# Substitutions in a minibinder against a 2Fe-2S ferredoxin

The target was a 2Fe-2S ferredoxin from Alphaproteobacteria.

Target sequence: MAHKTPSIHFELTDGSLRTVPAKAGVSLMRHALDNGIPGIPADCGGDCACATCHVHVDPGWFSQLPETTQQESDLLDIVDDLCDVSRLSCQIVVTEDMDGLTVKIPEFYV

Starting minibinder: PHSLDDAFREIERNERRVERAARRGDARMLFILLEILLMLLMMVIQMELNAKDHSRRMQRRFAEAKRRIKKAYKRAKRDLRAVLAAQ

Predicted complex (target, then binder):
Amino acid sequence: MAHKTPSIHFELTDGSLRTVPAKAGVSLMRHALDNGIPGIPADCGGDCACATCHVHVDPGWFSQLPETTQQESDLLDIVDDLCDVSRLSCQIVVTEDMDGLTVKIPEFYV
Amino acid sequence: PHSLDDAFREIERNERRVERAARRGDARMLFILLEILLMLLMMVIQMELNAKDHSRRMQRRFAEAKRRIKKAYKRAKRDLRAVLAAQ
């Protein structure tokens, strides 16, 4: 069986789906920035200090991700549209077993 | 702020600024205060990560500082939305 390049899916605010190649060892936020995904508005100042990289993770994938740290939880407490599957994309390091990882870009109001 | 004591002083100052900006309907100031409060939260998180004193007292102080900043931030956001909706 031919090896397929792993991929990650971003659902944008307009409902469209953007698929990008997965790079193991690279954060989900970096995937979004490097591939021009709109809705992640700020460079997180050297990785992981940015509440603006908020995504909603597909529920089937959410339970498979590493648990949130207290630092991530503190920043999530102030995001818009916080929900049970909210994560900061800078805190999700993509691995080889994340082929098909799907996240939604939430709306940013202020 | 360079210390947690300084952070608590900055928290109190900016809590008052949010109240004043909200009372005046000052959307521009409320935007600025959101940025200031987020910076302050990130500074306190970093202080906690770098802290050498892991006593329960210090844990409580960090938790209280973060709780107050988050509360002020959420209030400023709510007030900003109310001001913008009234325009």

All structures and binding effects described here were predicted by computation, and none is an experimental finding.

## Trial 1: Leu49Asn and Lys70Arg

With Leu49Asn in helix 2 and Lys70Arg in helix 3, the binder ranked far worse than the starting design, which remained the baseline. Leu49 had rested against the target's Gln71. Lys70 had lain across the target's Asp74, Asp77 and Ile78, forming salt bridges with the aspartates. The variant could not be placed reliably on the target, even though arginine preserves the positive charge, and either substitution could have been responsible.

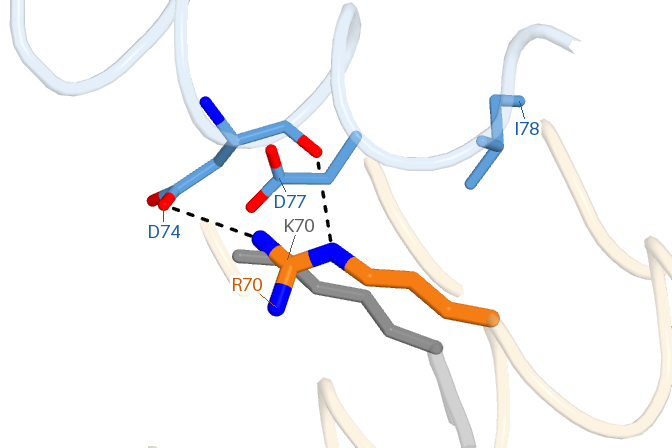
Lys70Arg beside the target's Asp74, Asp77 and Ile78, with the old side chain in gray, the new one in orange and target residues in blue. Dashes in these pictures mark polar contacts in a single prediction; the text follows the consensus of the predictions, so the two can differ.

## Trial 2: Phe31Ile

Phe31Ile, in helix 2, left predicted binding about the same and was not kept. The phenylalanine ring had touched the target's Val110, whereas the smaller isoleucine found no lasting partner. That contact therefore seemed to contribute little.

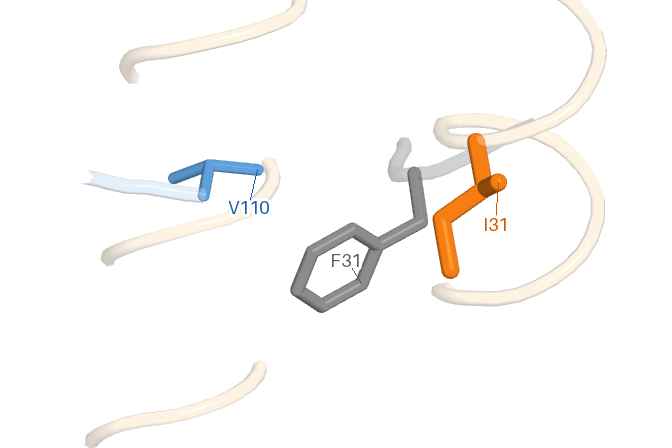
Phe31Ile near the target's Val110.

## Trial 3: Glu48Arg and Leu49Tyr

Together, Glu48Arg and Leu49Tyr in helix 2 were predicted to impair binding, and both were dropped. Glu48 had held a negative charge close to the target's Asp74, so replacing it might have relieved repulsion. However, neither new side chain engaged the target steadily. Leu49's contact with the target's Gln71 disappeared, as did Phe31's with Val110, and these losses may have outweighed any electrostatic relief.

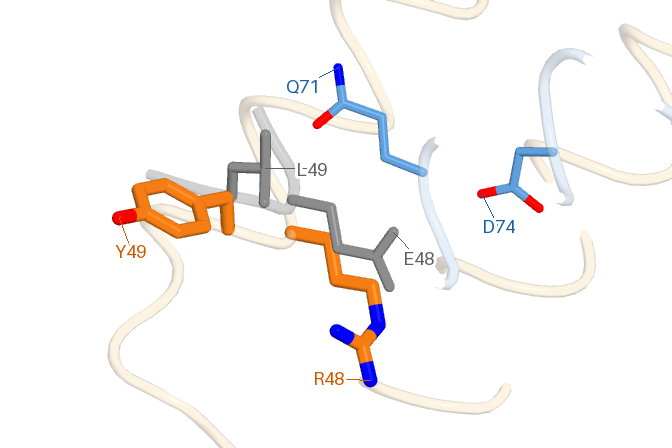
Glu48Arg and Leu49Tyr with the target's Gln71 and Asp74.

## Trial 4: Lys70Asn

Lys70Asn scored far below the baseline and was rejected. No dependable bound arrangement emerged, and this time a single substitution was the cause. Lysine's long hydrocarbon stem had lain against the target's Ile78 while its charged tip paired with Asp74 and Asp77. Short, neutral asparagine probably could do neither job.

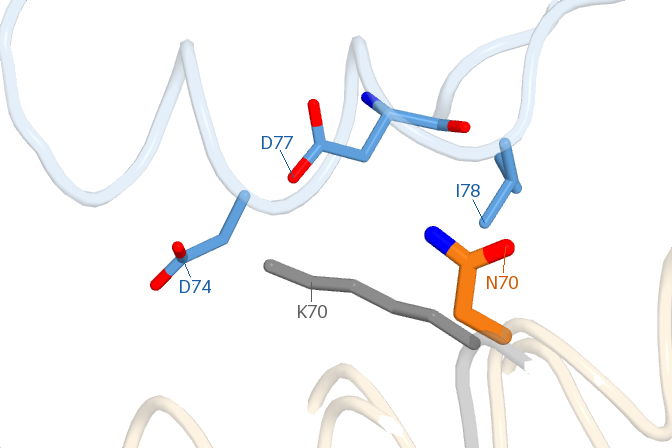
Lys70Asn with the target's Asp74, Asp77 and Ile78.

## Trial 5: Phe62Arg

Phe62Arg, in helix 3, gave a better predicted binder and became part of the baseline. Neither the old nor the new side chain made lasting contact with the target, but packing shifted elsewhere. The binder's Leu38 now met the target's Cys50, and Met42 replaced Ile45 against the target's Leu75, while Phe31 left the target's Val110.

Added positive charge may have suited this aspartate-rich site from a distance, or removing the ring may have let the helices settle differently. The contacts did not establish the cause.

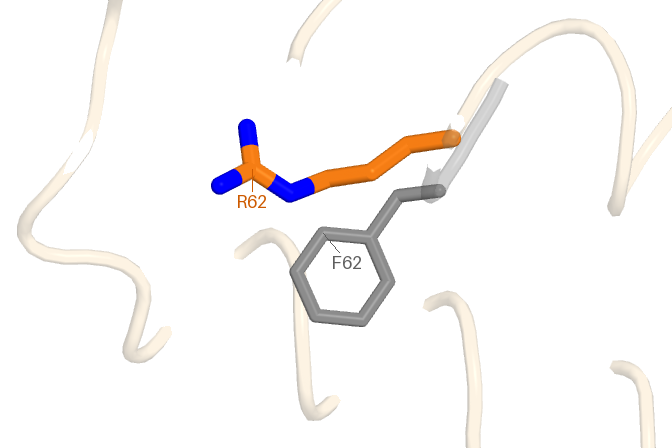
Phe62Arg, with no target residue close enough to be drawn.

## Trial 6: Tyr73His

Tyr73His, in helix 3, was expected to hurt binding and was not adopted. Both rings lay against the target's Ile78, but histidine is smaller and more polar, so it probably covered that nonpolar side chain less well. The contact with the target's Leu75 also passed from the binder's Met42 back to Ile45.

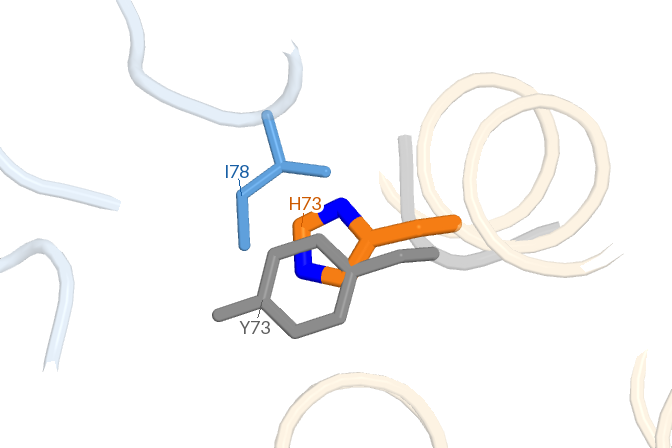
Tyr73His beside the target's Ile78.

## Trial 7: Phe31Arg and Leu49Gln

The helix 2 pair Phe31Arg and Leu49Gln was predicted to improve binding, and both joined Phe62Arg in the baseline. Leu49 had by now only grazed the target's Gln71, whereas Gln49 formed a hydrogen bond with it. An amide can donate and accept hydrogen bonds, which makes it a natural partner for another amide.

Binder position 31 had no stable contact before or after. The new bond was thus the more visible explanation, but Arg31 also added positive charge, and this trial could not separate the two effects.

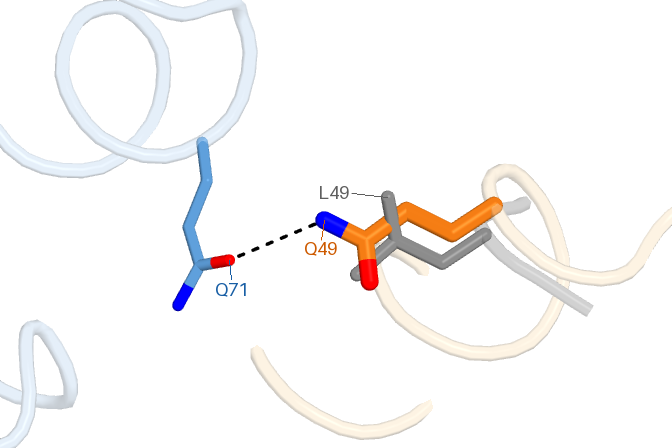
Leu49Gln beside the target's Gln71.

## Trial 8: Lys70Phe and Leu80Tyr

Combining Lys70Phe and Leu80Tyr in helix 3 produced a far poorer predicted binder, so the baseline stood. The variant had no trustworthy placement on the target. Phenylalanine could not replace lysine's salt bridges to the target's Asp74 and Asp77, a likely problem given the result for Lys70Asn. Tyrosine may also have been too bulky where Leu80 had fitted against the target's Val110.

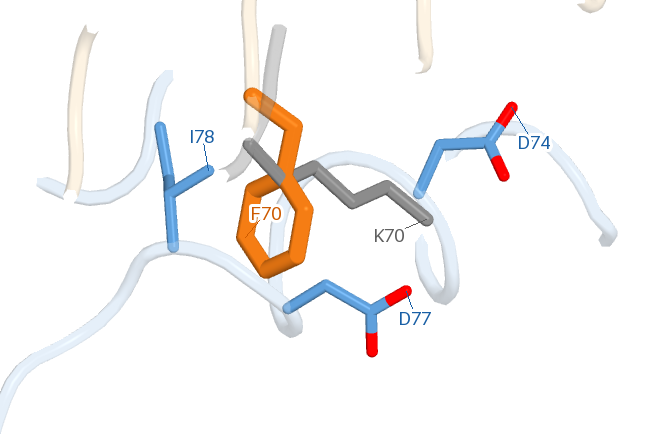
Lys70Phe with the target's Asp74, Asp77 and Ile78.

## Trial 9: Arg31Met and Asn50Gln

Arg31Met with Asn50Gln ranked about level with the baseline, and neither was retained. Both helix 2 positions lacked a steady target partner before and after. Losing Arg31 at no evident cost suggested that Leu49Gln had mattered more in trial 7, although the accompanying Asn50Gln made the comparison imperfect.

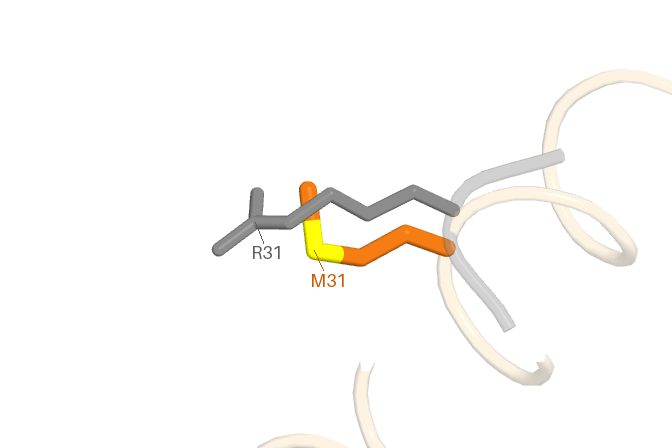
Arg31Met, with no target residue near enough to show.

## Trial 10: His54Asp and Arg56Lys

His54Asp and Arg56Lys made little difference to predicted binding and were left out. The first lay in the loop leading into helix 3, and the second in that helix. Neither position engaged the target in either design, which may explain why even an added negative charge was tolerated.

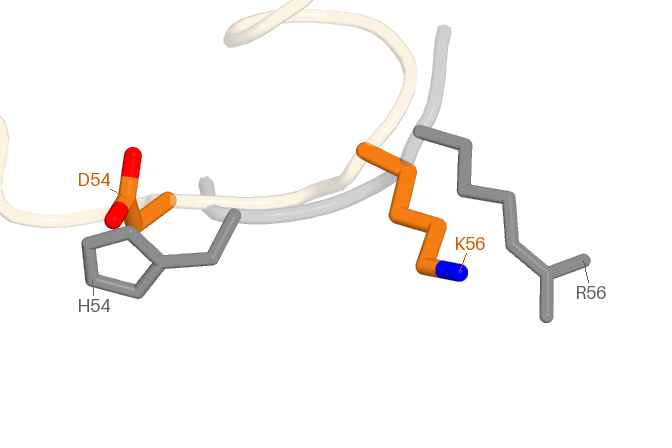
His54Asp and Arg56Lys, with no target residue within drawing range.

## Trial 11: Gln49His and Lys74Trp

The design carrying Gln49His in helix 2 and Lys74Trp in helix 3 scored below the baseline and was set aside. The binder's Lys74 had leaned on the target's Ile78. Tryptophan kept that contact, reached Val79 and formed a hydrogen bond to the backbone of Asp77. The binder's Ile45 also regained the target's Leu75.

Against these gains, His49 lost the hydrogen bond to the target's Gln71, and the binder's Arg81 parted from the target's Tyr109. The losses apparently mattered more than the added packing, though neither substitution was tested alone.

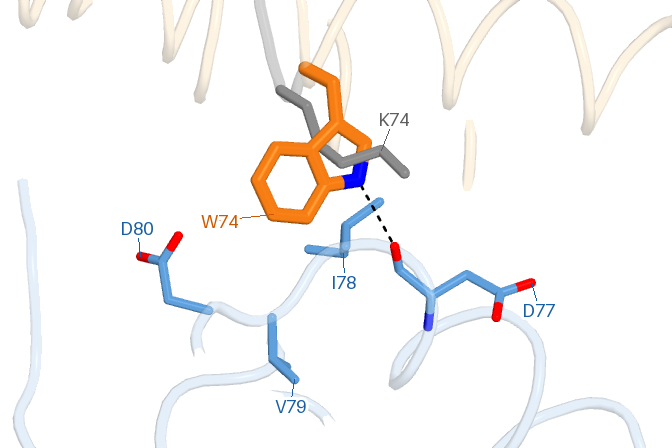
Lys74Trp with the target's Asp77, Ile78, Val79 and Asp80.

## Trial 12: Met42Lys and Gln49Ser

Met42Lys and Gln49Ser, both in helix 2, were jointly expected to hurt binding and were discarded. Met42 had nestled against the target's nonpolar Ala49 and Leu75, whereas lysine offered only a hydrogen bond to the backbone of that alanine. Serine lost the bond to the target's Gln71, probably because it was too short.

Elsewhere, the binder's Leu41 and Ile45 picked up the target's Ile78 and Leu75, respectively, while its Leu38 and Lys74 let go of Cys50 and Ile78. Either the charge on a nonpolar patch or the missing amide could have explained the decline.

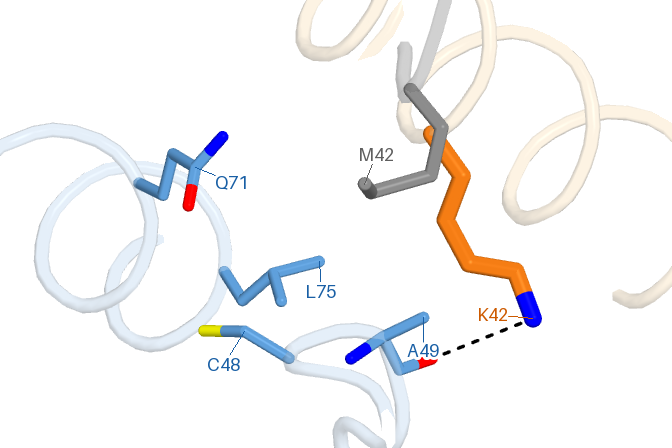
Met42Lys with the target's Cys48, Ala49, Gln71 and Leu75.

## Trial 13: Gln46Met

Gln46Met scored about the same as the baseline and was not carried forward. Although it sat next to the binder's Ile45 in helix 2, neither glutamine nor methionine held a contact with the target. Successive side chains in a helix point about 100 degrees apart, so neighbors can have very different roles.

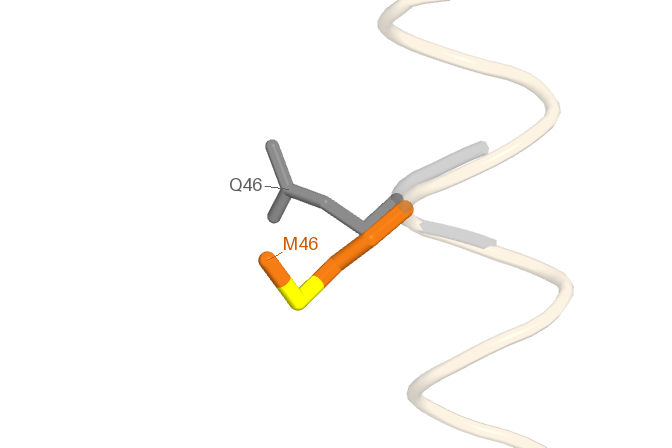
Gln46Met, with no target residue close enough to appear.

## Trial 14: Glu12Arg

Glu12Arg was expected neither to help nor to hurt, and the baseline was unchanged. This helix 1 position had no steady hold on the target with either charge. The result suggested that simply making the binder more positive was not enough, so any electrostatic benefit from Phe62Arg would have depended on its location.

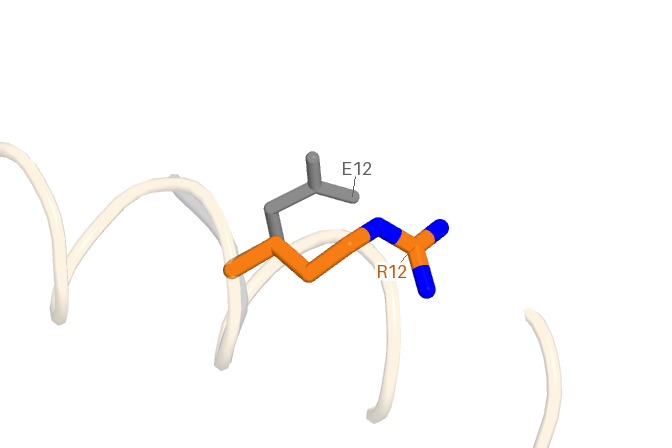
Glu12Arg, with no target residue near enough to draw.

## Trial 15: Ile45Arg and Lys66Arg

Ile45Arg in helix 2 and Lys66Arg in helix 3 were together predicted to impair binding severely, and neither was kept. Ile45 had sat against the target's Gln71 and Asp74, and Lys66 had lain along that same aspartate and formed a salt bridge with it. The variant's position on the target was too uncertain to assign new contacts. Two large arginines may have crowded the space around the target's Asp74, but their separate effects were unknown.

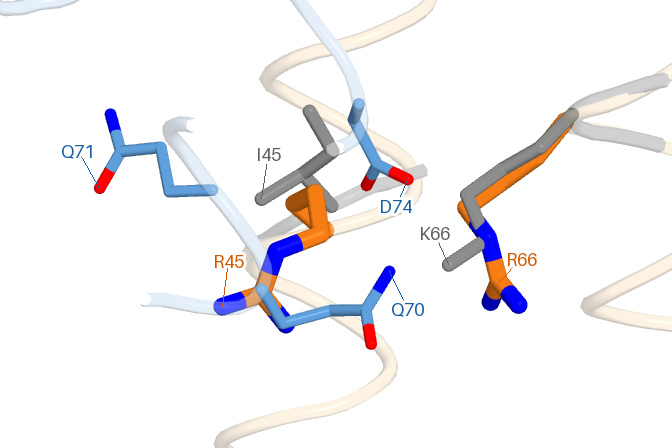
Ile45Arg and Lys66Arg with the target's Gln70, Gln71 and Asp74.

## Trial 16: Asp6Glu

With Asp6Glu, the ranking was essentially unchanged, so the baseline kept its aspartate. The substitution lengthened a helix 1 side chain by one carbon while preserving its charge, and neither version made a persistent contact with the target.

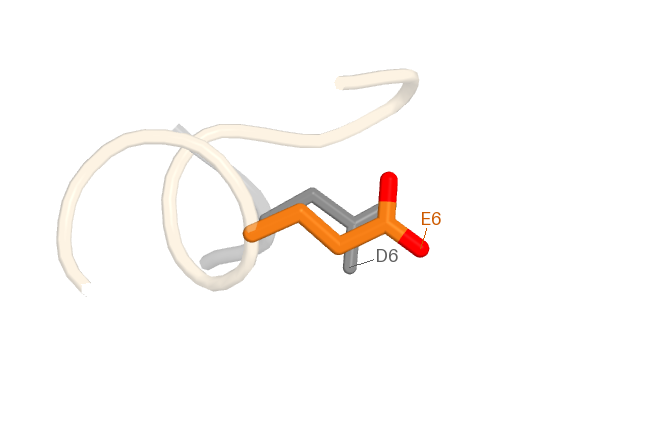
Asp6Glu, with no target residue in drawing range.

## Trial 17: Lys77Phe

Lys77Phe, in helix 3, ranked far worse than the baseline and was rejected. Lysine had donated a hydrogen bond to the backbone of the target's Ile78, formed a salt bridge with Asp80 and touched Val110. Phenylalanine still lay against Asp80 and Val110 but could make neither polar interaction, and the binder's Arg81 lost its own contact with Val110. Packing alone appeared to be a poor replacement for lysine's charged tip.

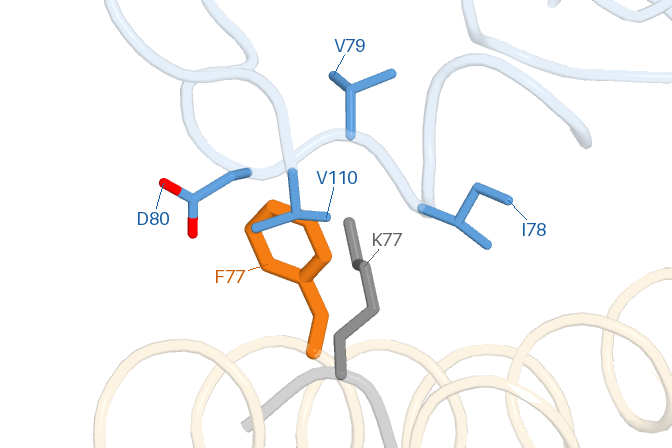
Lys77Phe with the target's Ile78, Val79, Asp80 and Val110.

## Trial 18: Ile45Asn and Lys77Val

Ile45Asn with Lys77Val scored far below the baseline, and both were dropped. Val77 retained contact with the target's Val110 but lost the Ile78 backbone bond and the Asp80 salt bridge, and the binder's Arg81 again came away from Val110. Asn45 still touched the target's Gln71 and Asp74, while the binder's Leu41 gained contact with Asp74 and Leu75. The resemblance to Lys77Phe pointed to the missing lysine, although a cost from the more polar Asn45 could not be excluded.

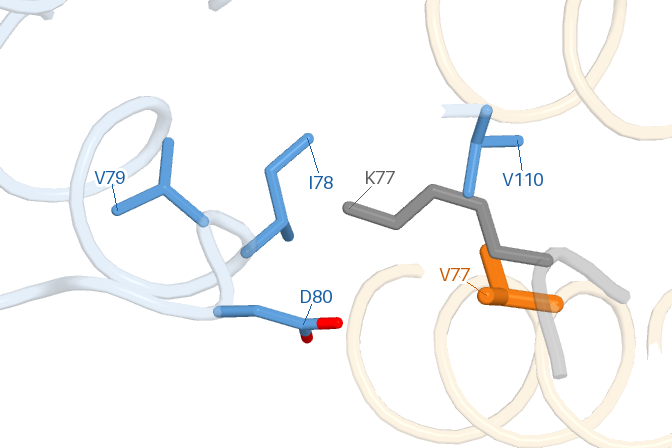
Lys77Val with the target's Ile78, Val79, Asp80 and Val110.

## The final design: Phe31Arg, Leu49Gln and Phe62Arg

The best design was the baseline established in trial 7, carrying Phe31Arg, Leu49Gln and Phe62Arg. It ranked far better than the starting design, and its interface was predicted with confidence.

Final minibinder: PHSLDDAFREIERNERRVERAARRGDARMLRILLEILLMLLMMVIQMEQNAKDHSRRMQRRRAEAKRRIKKAYKRAKRDLRAVLAAQ

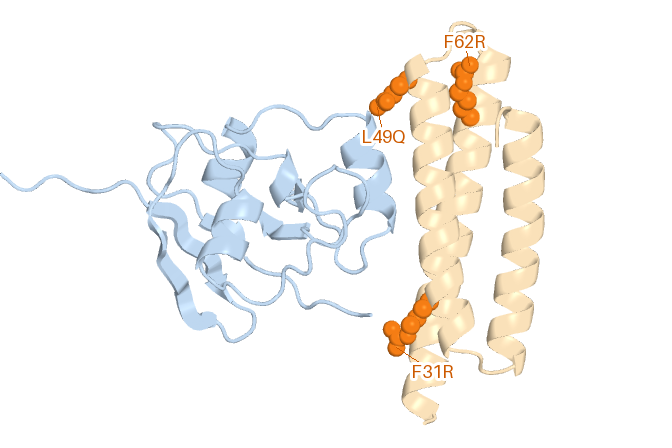
The whole final complex, with the target in pale blue, the binder in pale orange and the side chains introduced by Phe31Arg, Leu49Gln and Phe62Arg as orange spheres.

## What this target wants from a binder

The predictions favored long, positively charged side chains along binder helix 3, each placed against the target's aspartates: Lys66 at Asp74, Lys70 at Asp74 and Asp77, and Lys77 and Arg81 at Asp80. The evidence was strongest for Lys70 and Lys77, where single substitutions caused large predicted losses. Nonpolar packing accompanied these charges, with the binder's Tyr73 and Lys74 against the target's Ile78, Leu80 against Val110, and Arg81 against Tyr109 and Val110.

On helix 2, the favored design used hydrophobic side chains: Leu38 at the target's Cys50, Met42 at Ala49 and Leu75, and Ile45 at Gln71 and Asp74. Glutamine looked best at binder position 49, where it formed a hydrogen bond to the target's Gln71, though every substitution there came paired with another. Arginine was also preferred to phenylalanine at binder position 62, despite having no steady target contact.

The predictions argued against replacing the binder's Lys70 or Lys77, or exchanging Tyr73 for histidine. Paired trials also cautioned, less conclusively, against putting charges at binder positions 42 and 45 and against assuming that arginine can stand in for lysine. Apart from Phe62Arg, substitutions away from the contact surface generally left predicted binding where it was.